# Substitutions in a nanobody designed against UPF0102 protein DCZ84_01225

Target, UPF0102 protein DCZ84_01225 from the Parcubacteria group: MSDTKKQKIGALGEEHVATELIRRGHKIVDRNYCKPWGELDIVSMHENCIHFIEVKTVTRVTSSPHDYEAFENIHPWKRKRLGRIVRTYLLDKRIGDSIDWQIDAVSVTLDPDGGLLAMDFLEDIIL

Starting nanobody, numbered sequentially along the chain: QVQLVESGGGLVQAGDSLRLSCAASGRTFSLYRMGWFRQAPGKERERVASISRGGGKTDYADSVKGRFTISRDNAKRTLYLQMNTLKPEDTAVYYCAAGFAFEVLYWGQGTQVTVSS

Computed backbone of the complex, before any changes:
């Protein structure tokens, strides 16, 4: 799978997540926030809480057993980078301490045509 | 740099209540998720409760749900654990912890809680 096709699949997965977040009452406040030391896929606000949403998108694999949980893909160095970029975001946007935040991981499974097969949320995966 | 100092531990009887406090010093207390951990002799340290930086989200170990309440006062830079209906199984050293994202960054020295039957 070419890098461009992987980028398109990832972007489509993020669009599905953003749509579902809006349906759940979230306000999308940032997309693809990027600094040299890390990036954030989706940032949303819901019930006075900032959600930093990490999206992993896979296409369906017909011979695959049950997919391993998307949360298990957060390697220790990725966790460190994610913590750093979240801290950057909170300072950059001057988010006050009365506003809570959490990190969520979302696994998106698409069919070969980009149709949504599954979406699994693992909410509040910090401390 | 944050320094954490626990207080309020002691010897009590089963069914009693205790309130633990954790005083924090240093800057930026309000940036951290806070938690209480405990360690009984010969066992691994386990998370008891955690609370988000603004206090709006709490989480508890199954063994203490309904009996323990975590809270924080960011103006006083203090974390609390109200422990009701104590059981001998709650006997442990209790540690205050401050974390960010996936890591505990600072630990207190601990306070002993002993619950006799």
């Amino acid at each position: 799978m070419s890098d461009t096709k992987k980028q398109k699949i990832g972007a489509l997965g993020e669009e599905h997540v953003a749509t579902e977040l809006i349906r759940r009452g979230h306000k999308i406040v940032d997309r693809n926030y990027c600094k040299p030391w890390g990036e954030l896929d989706i940032v949303s606000m819901h019930e006075n809480c900032i959600h930093f949403i990490e999206v992993k998108t896979v296409t369906r694999v017909t011979s695959s057993p049950h997919d391993y949980e998307a949360f298990e893909n957060i390697h220790p160095w990725k966790r460190k980078r994610l913590g750093r970029i979240v801290r950057t975001y909170l300072l950059d946007k001057r988010i006050g301490d009365s506003i809570d935040w959490q990190i969520d991981a979302v696994s998106v499974t698409l069919d070969p045509d980009g149709g949504l097969l599954a979406m699994d949320f693992l909410e509040d995966i910090i401390l | 740099q944050v320094q954490l100092v626990e207080s309020g531990g002691g010897l009590v009887q089963a069914g009693d209540s205790l309130r633990l406090s954790c005083a924090a010093s240093g800057r930026t207390f309000s940036l951290y998720r806070m938690g209480w951990f405990r360690q009984a002799p010969g066992k691994e340290r386990e998370r008891v409760a955690s609370i988000s930086r603004g206090g709006g989200k709490t989480d508890y170990a199954d063994s203490v749900k309904g009996r323990f309440t975590i809270s924080r006062d960011n103006a006083k830079r203090t974390l609390y654990l109200q422990m009701n209906t104590l059981k001998p199984e709650d006997t442990a050293v209790y540690y205050c912890a401050a974390g960010f994202a996936f890591e505990v960054l600072y630990w207190g020295q601990g306070t002993q809680v002993t619950v006799s039957s």

All structures and binding outcomes below were computed rather than measured.

## 1. Positions 53, 54 and 56

The starting nanobody, the first template, received three CDR2 substitutions: R to Q at position 53, G to A at 54 and G to Y at 56. R53 had packed on target W101 and hydrogen-bonded to the backbone of G96 and I99, while both glycine backbones bonded to target D100. Predicted binding was far better, and this variant became the template.

All three backbones now bonded to target D100. Q53 still lay on W101, A54 packed on S98, I99 and D100, and Y56 on D100, although binder S30 lost its bond to D97. Closer packing probably helped, but no single substitution could be credited.

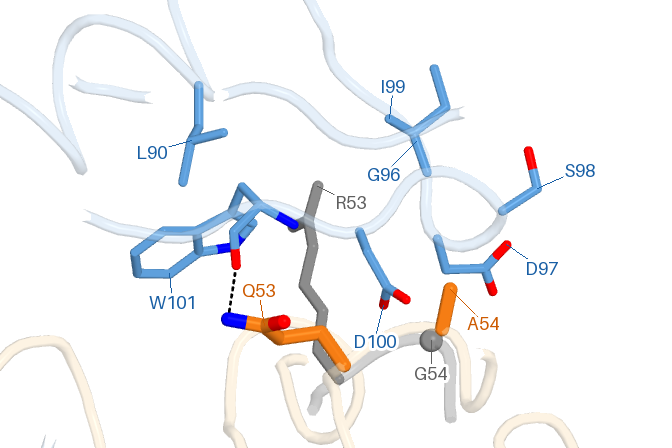
R to Q at position 53 and G to A at 54 near target G96 to W101, with old side chains gray, new ones orange and target residues blue. Each close-up shows one of several predicted models, with close polar atoms joined by dashes; some don't hold up in repeat predictions, and the text doesn't count them.

## 2. Position 32

Y to E at position 32 replaced a CDR1 residue that grazed target R87. Affinity was predicted to decrease. E32 formed a salt bridge with R87, and binder L31 and Q53 gained contacts, so the contacts did not explain the decline.

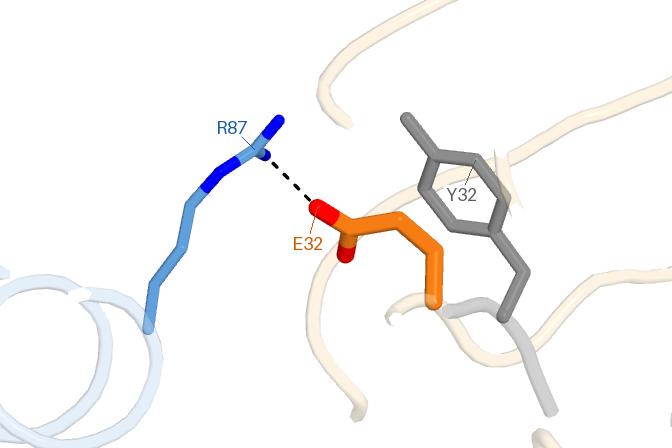
Y to E at position 32, with target R87.

## 3. Position 102

F to N at position 102 removed a CDR3 ring packed against target I74, R79, L82, I103, I125 and L127. In silico, affinity declined relative to the template. N102 packed only on I125 and I126, suggesting that a small polar amide filled this largely hydrophobic site poorly.

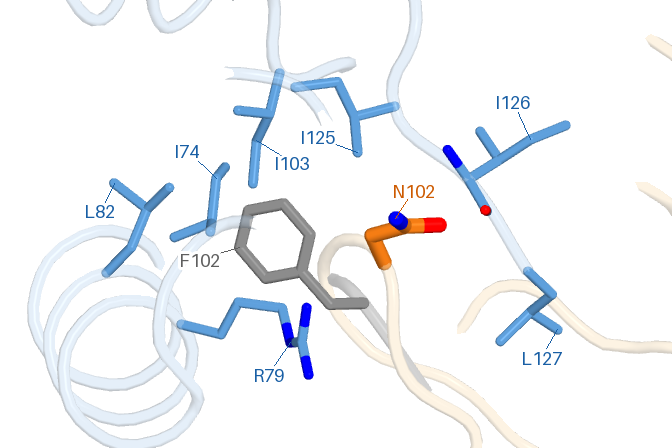
F to N at position 102, among target residues including L82, I103 and I125.

## 4. Position 104

V to D at position 104 altered a CDR3 residue in marginal contact with target L127. The variant was computed to bind better and became the template. D104 made no steady target contact, but neighbouring E103 gained a salt bridge with target R87. Any benefit was presumably indirect.

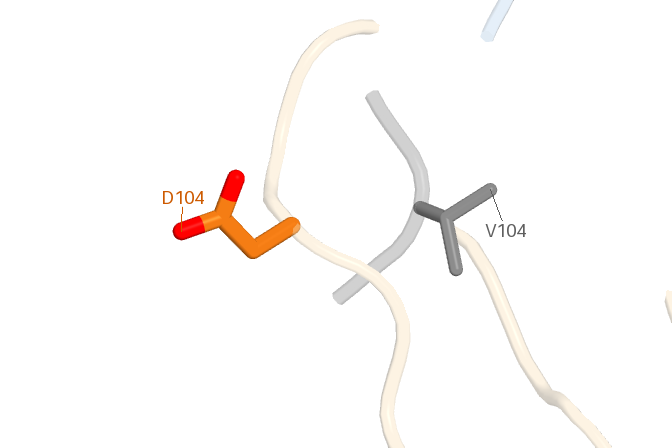
V to D at position 104, with no target residue close enough to draw.

## 5. Position 52

S to N at position 52 replaced a CDR2 hydroxyl hydrogen-bonded to target D100. Affinity was expected to fall sharply. The complex could not be modelled with confidence, leaving no contacts to interpret. The longer side chain may not have fitted beside D100.

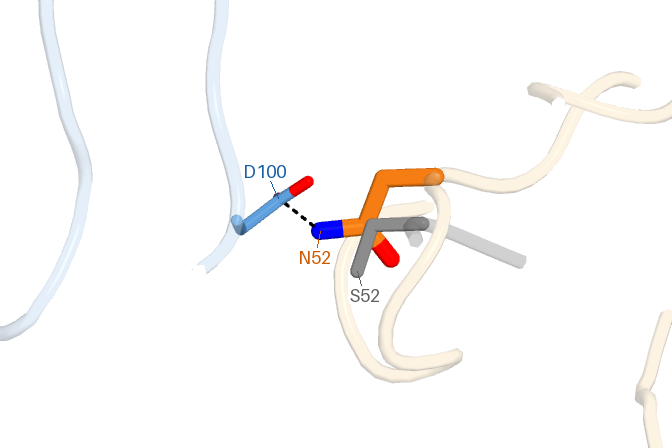
S to N at position 52, with target D100.

## 6. Position 55

G to H at position 55 changed a CDR2 residue that only brushed target D100. Modelled affinity dropped below the template's. H55 was equally peripheral, and binder Y56 stopped packing on D100. The loop may have needed glycine's backbone freedom.

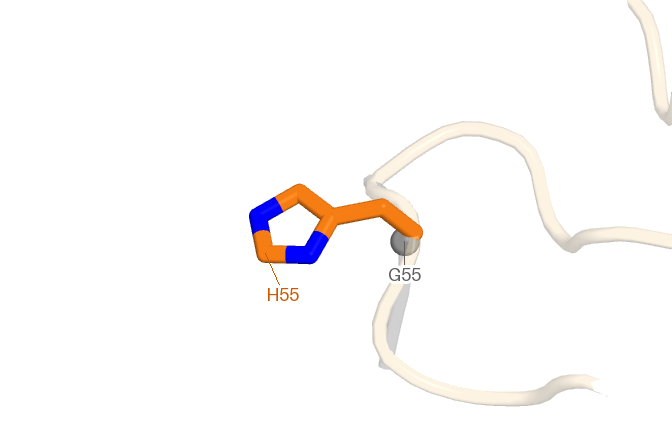
G to H at position 55, with no target residue near enough to draw.

## 7. Positions 31, 54 and 55

This variant combined L to W at position 31, A to Y at 54 and G to N at 55. L31, in CDR1, had packed on target L90, A54 had lain along S98 to D100, and G55 had skimmed D100. Predicted binding was far worse than the template's.

W31 reached target R87, L90, L91 and G96, Y54 covered G96 to I99, and N55 hydrogen-bonded to N48 and D100. Binder S30 and Y56 lost their packing on D97 and D100, respectively. The broader contacts did not account for so large a decline, and no one substitution could be blamed.

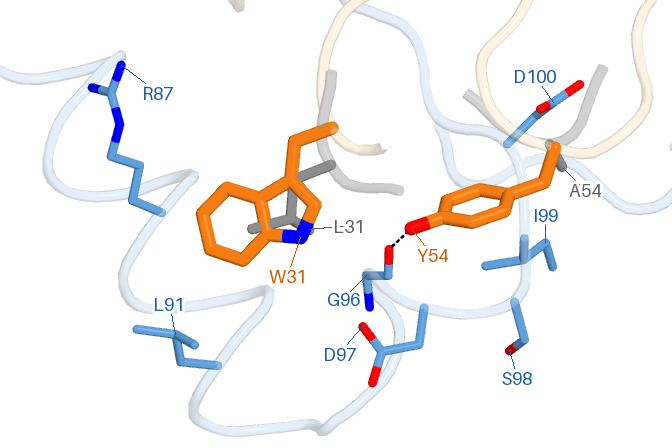
A to Y at position 54 and L to W at 31, with target R87, L91 and G96 to D100.

## 8. Position 99

G to R at position 99 added a side chain to a CDR3 residue without steady target contact. Affinity was predicted to increase, and the variant became the template. R99 hydrogen-bonded to the backbone of target I126, binder F102 gained packing on I126, and binder R33 bonded to the W101 backbone. Arginine's reach probably helped secure the target's C-terminal segment.

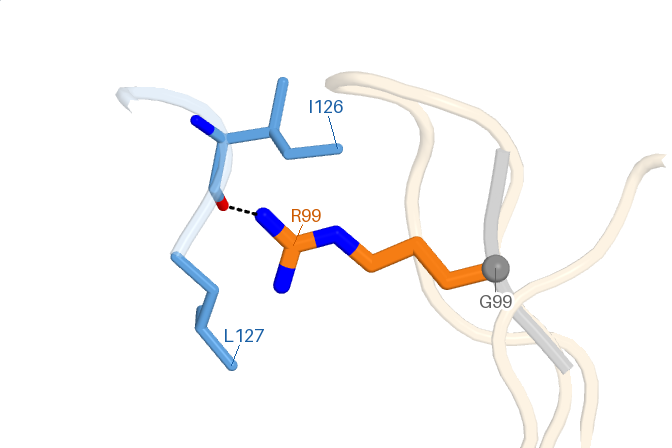
G to R at position 99, with target I126 and L127.

## 9. Position 103

E to D at position 103 shortened the CDR3 side chain that formed a salt bridge with target R87. In silico, affinity was on par with the template, which was retained. D103 had no steady target contact, suggesting that the bridge contributed little and was unlikely to explain the gain in variant 4 by itself.

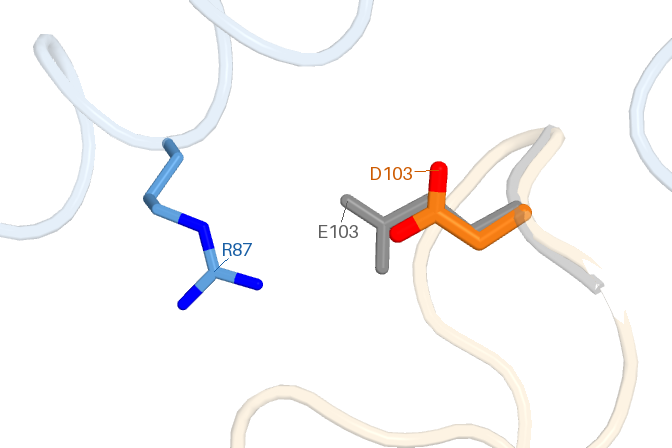
E to D at position 103, with target R87.

## 10. Position 34

M to V at position 34 altered a CDR1 residue with no lasting target contact. Predicted binding was roughly equivalent, and the template stood. V34 also stayed off the target, consistent with a conservative exchange outside the interface.

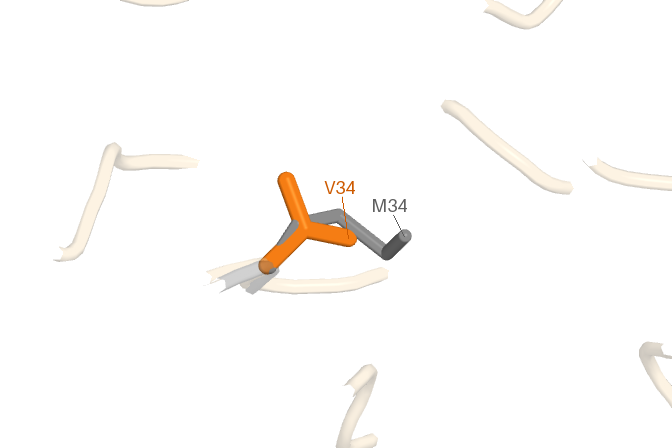
M to V at position 34, with no target residue in drawing range.

## 11. Positions 31, 55 and 100

The substitutions were L to F at position 31, G to A at 55 and F to G at 100. L31 had contacted target L90, G55 had grazed target D100, and binder F100, in CDR3, had packed on G83, V86, R87, L90 and W101. Affinity was expected to decrease.

F31 extended to target R87 and L91, and A55 remained peripheral, but G100 made no steady contact. Binder Y56, N74 and R99 each lost a hydrogen bond. Removing the ring from the target helix was a plausible cause, although it was not tested alone and position 55 had also lost its glycine.

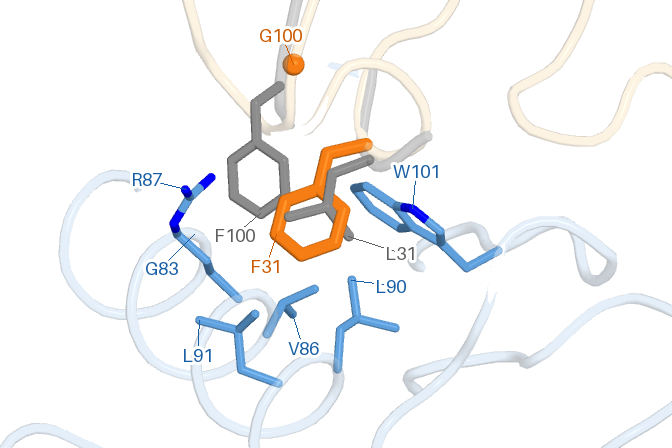
L to F at position 31 and F to G at 100, with target G83, V86, R87, L90, L91 and W101.

## 12. Position 58

T to K at position 58 changed a CDR2 residue that did not steadily engage the target. Computed affinity stayed about level, so the template was kept. K58 likewise found no partner, and its charge apparently mattered little.

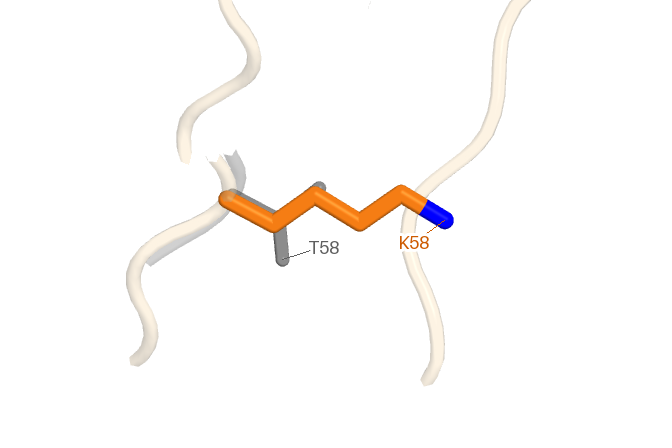
T to K at position 58, with no target residue close enough to show.

## 13. Positions 53, 54 and 56

This variant carried Q to W at position 53, A to G at 54 and Y to G at 56. Q53 had engaged target D100 and W101, and A54 had packed along S98 to D100. Y56 had rested on D100 and hydrogen-bonded to N48 and the S98 backbone. Predicted binding was far worse.

No reliable binding arrangement emerged. The restored glycines presumably gave up packing, and tryptophan may have crowded the site, but these effects could not be separated.

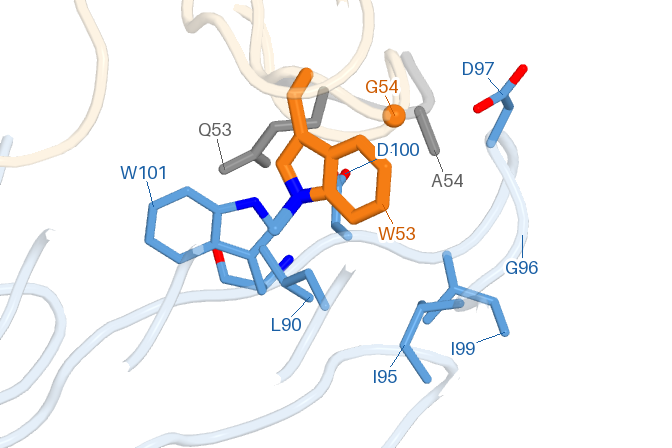
Q to W at position 53 and A to G at 54, with target residues including I99, D100 and W101.

## 14. Position 102

F to D at position 102 replaced the ring then packed on target R79, L82, I103, I125 and I126. Affinity was predicted to decrease. D102 kept only the L82 packing and bonded to the G83 backbone, while binder L31 and Y56 lost some contacts. As with asparagine, a short polar group seemed unable to replace the hydrophobic surface.

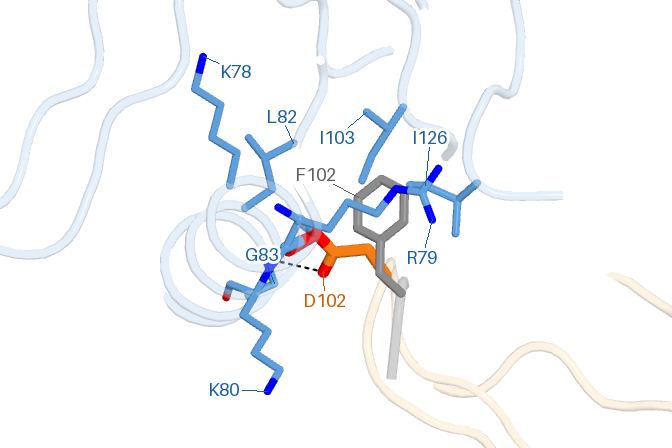
F to D at position 102, among target residues including R79, L82, G83 and I103.

## 15. Position 52

S to D at position 52 exchanged the hydroxyl bonded to target D100 for a carboxylate. In silico, affinity fell far below the template's. D52 pressed against the like-charged D100, and binder Y56 lost its bonds to N48 and S98. Repulsion probably contributed, but neutral asparagine had also fared far worse, suggesting a need for serine's small size and hydroxyl geometry.

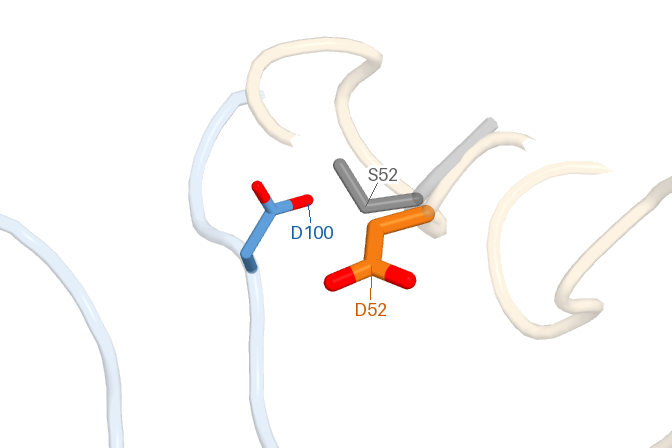
S to D at position 52, with target D100.

## 16. Position 56

Y to R at position 56 replaced the residue that packed on target D100 and bonded to N48 and the S98 backbone. Modelled binding was about equivalent, and the template was retained. R56 kept only the S98 bond, implying that tyrosine's other contacts were dispensable.

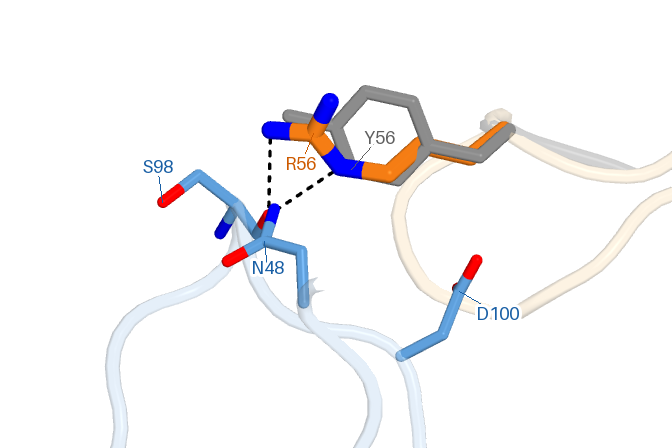
Y to R at position 56, with target N48, S98 and D100.

## Final design and target preferences

The best design was variant 8, carrying Q53, A54, Y56, R99 and D104. It was predicted to bind far better than the starting nanobody, with moderate confidence in the modelled interface.

Final sequence: QVQLVESGGGLVQAGDSLRLSCAASGRTFSLYRMGWFRQAPGKERERVASISQAGYKTDYADSVKGRFTISRDNAKRTLYLQMNTLKPEDTAVYYCAARFAFEDLYWGQGTQVTVSS

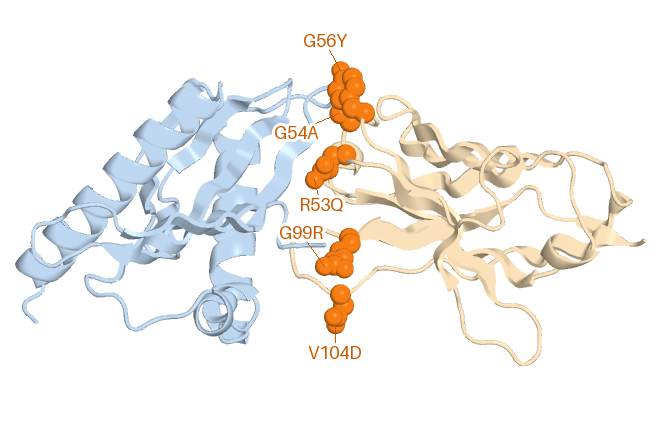
The final complex, with the target pale blue, the binder pale orange and side chains differing from the start as orange spheres.

The predictions favored a CDR2 fitted closely around target S98 to W101. This meant serine at binder position 52 bonding to D100, glycine at 55, and Q53, A54 and Y56 as a set, with arginine tolerated at 56. In CDR3, they favored a hydrophobic ring at 102 against target L82, I103 and I125 and, less certainly, another at 100 against V86, L90 and W101. Arginine at 99, reaching the target I126 backbone, and aspartate at 104 were also preferred.

The predictions disfavored asparagine or aspartate at binder positions 52 and 102, histidine at 55, glutamate at 32, and combined enlargement of 31, 54 and 55. The substitutions tried at 34, 58 and 103 made little difference. Neither salt bridges to target R87 nor a broader contact surface reliably improved predicted binding.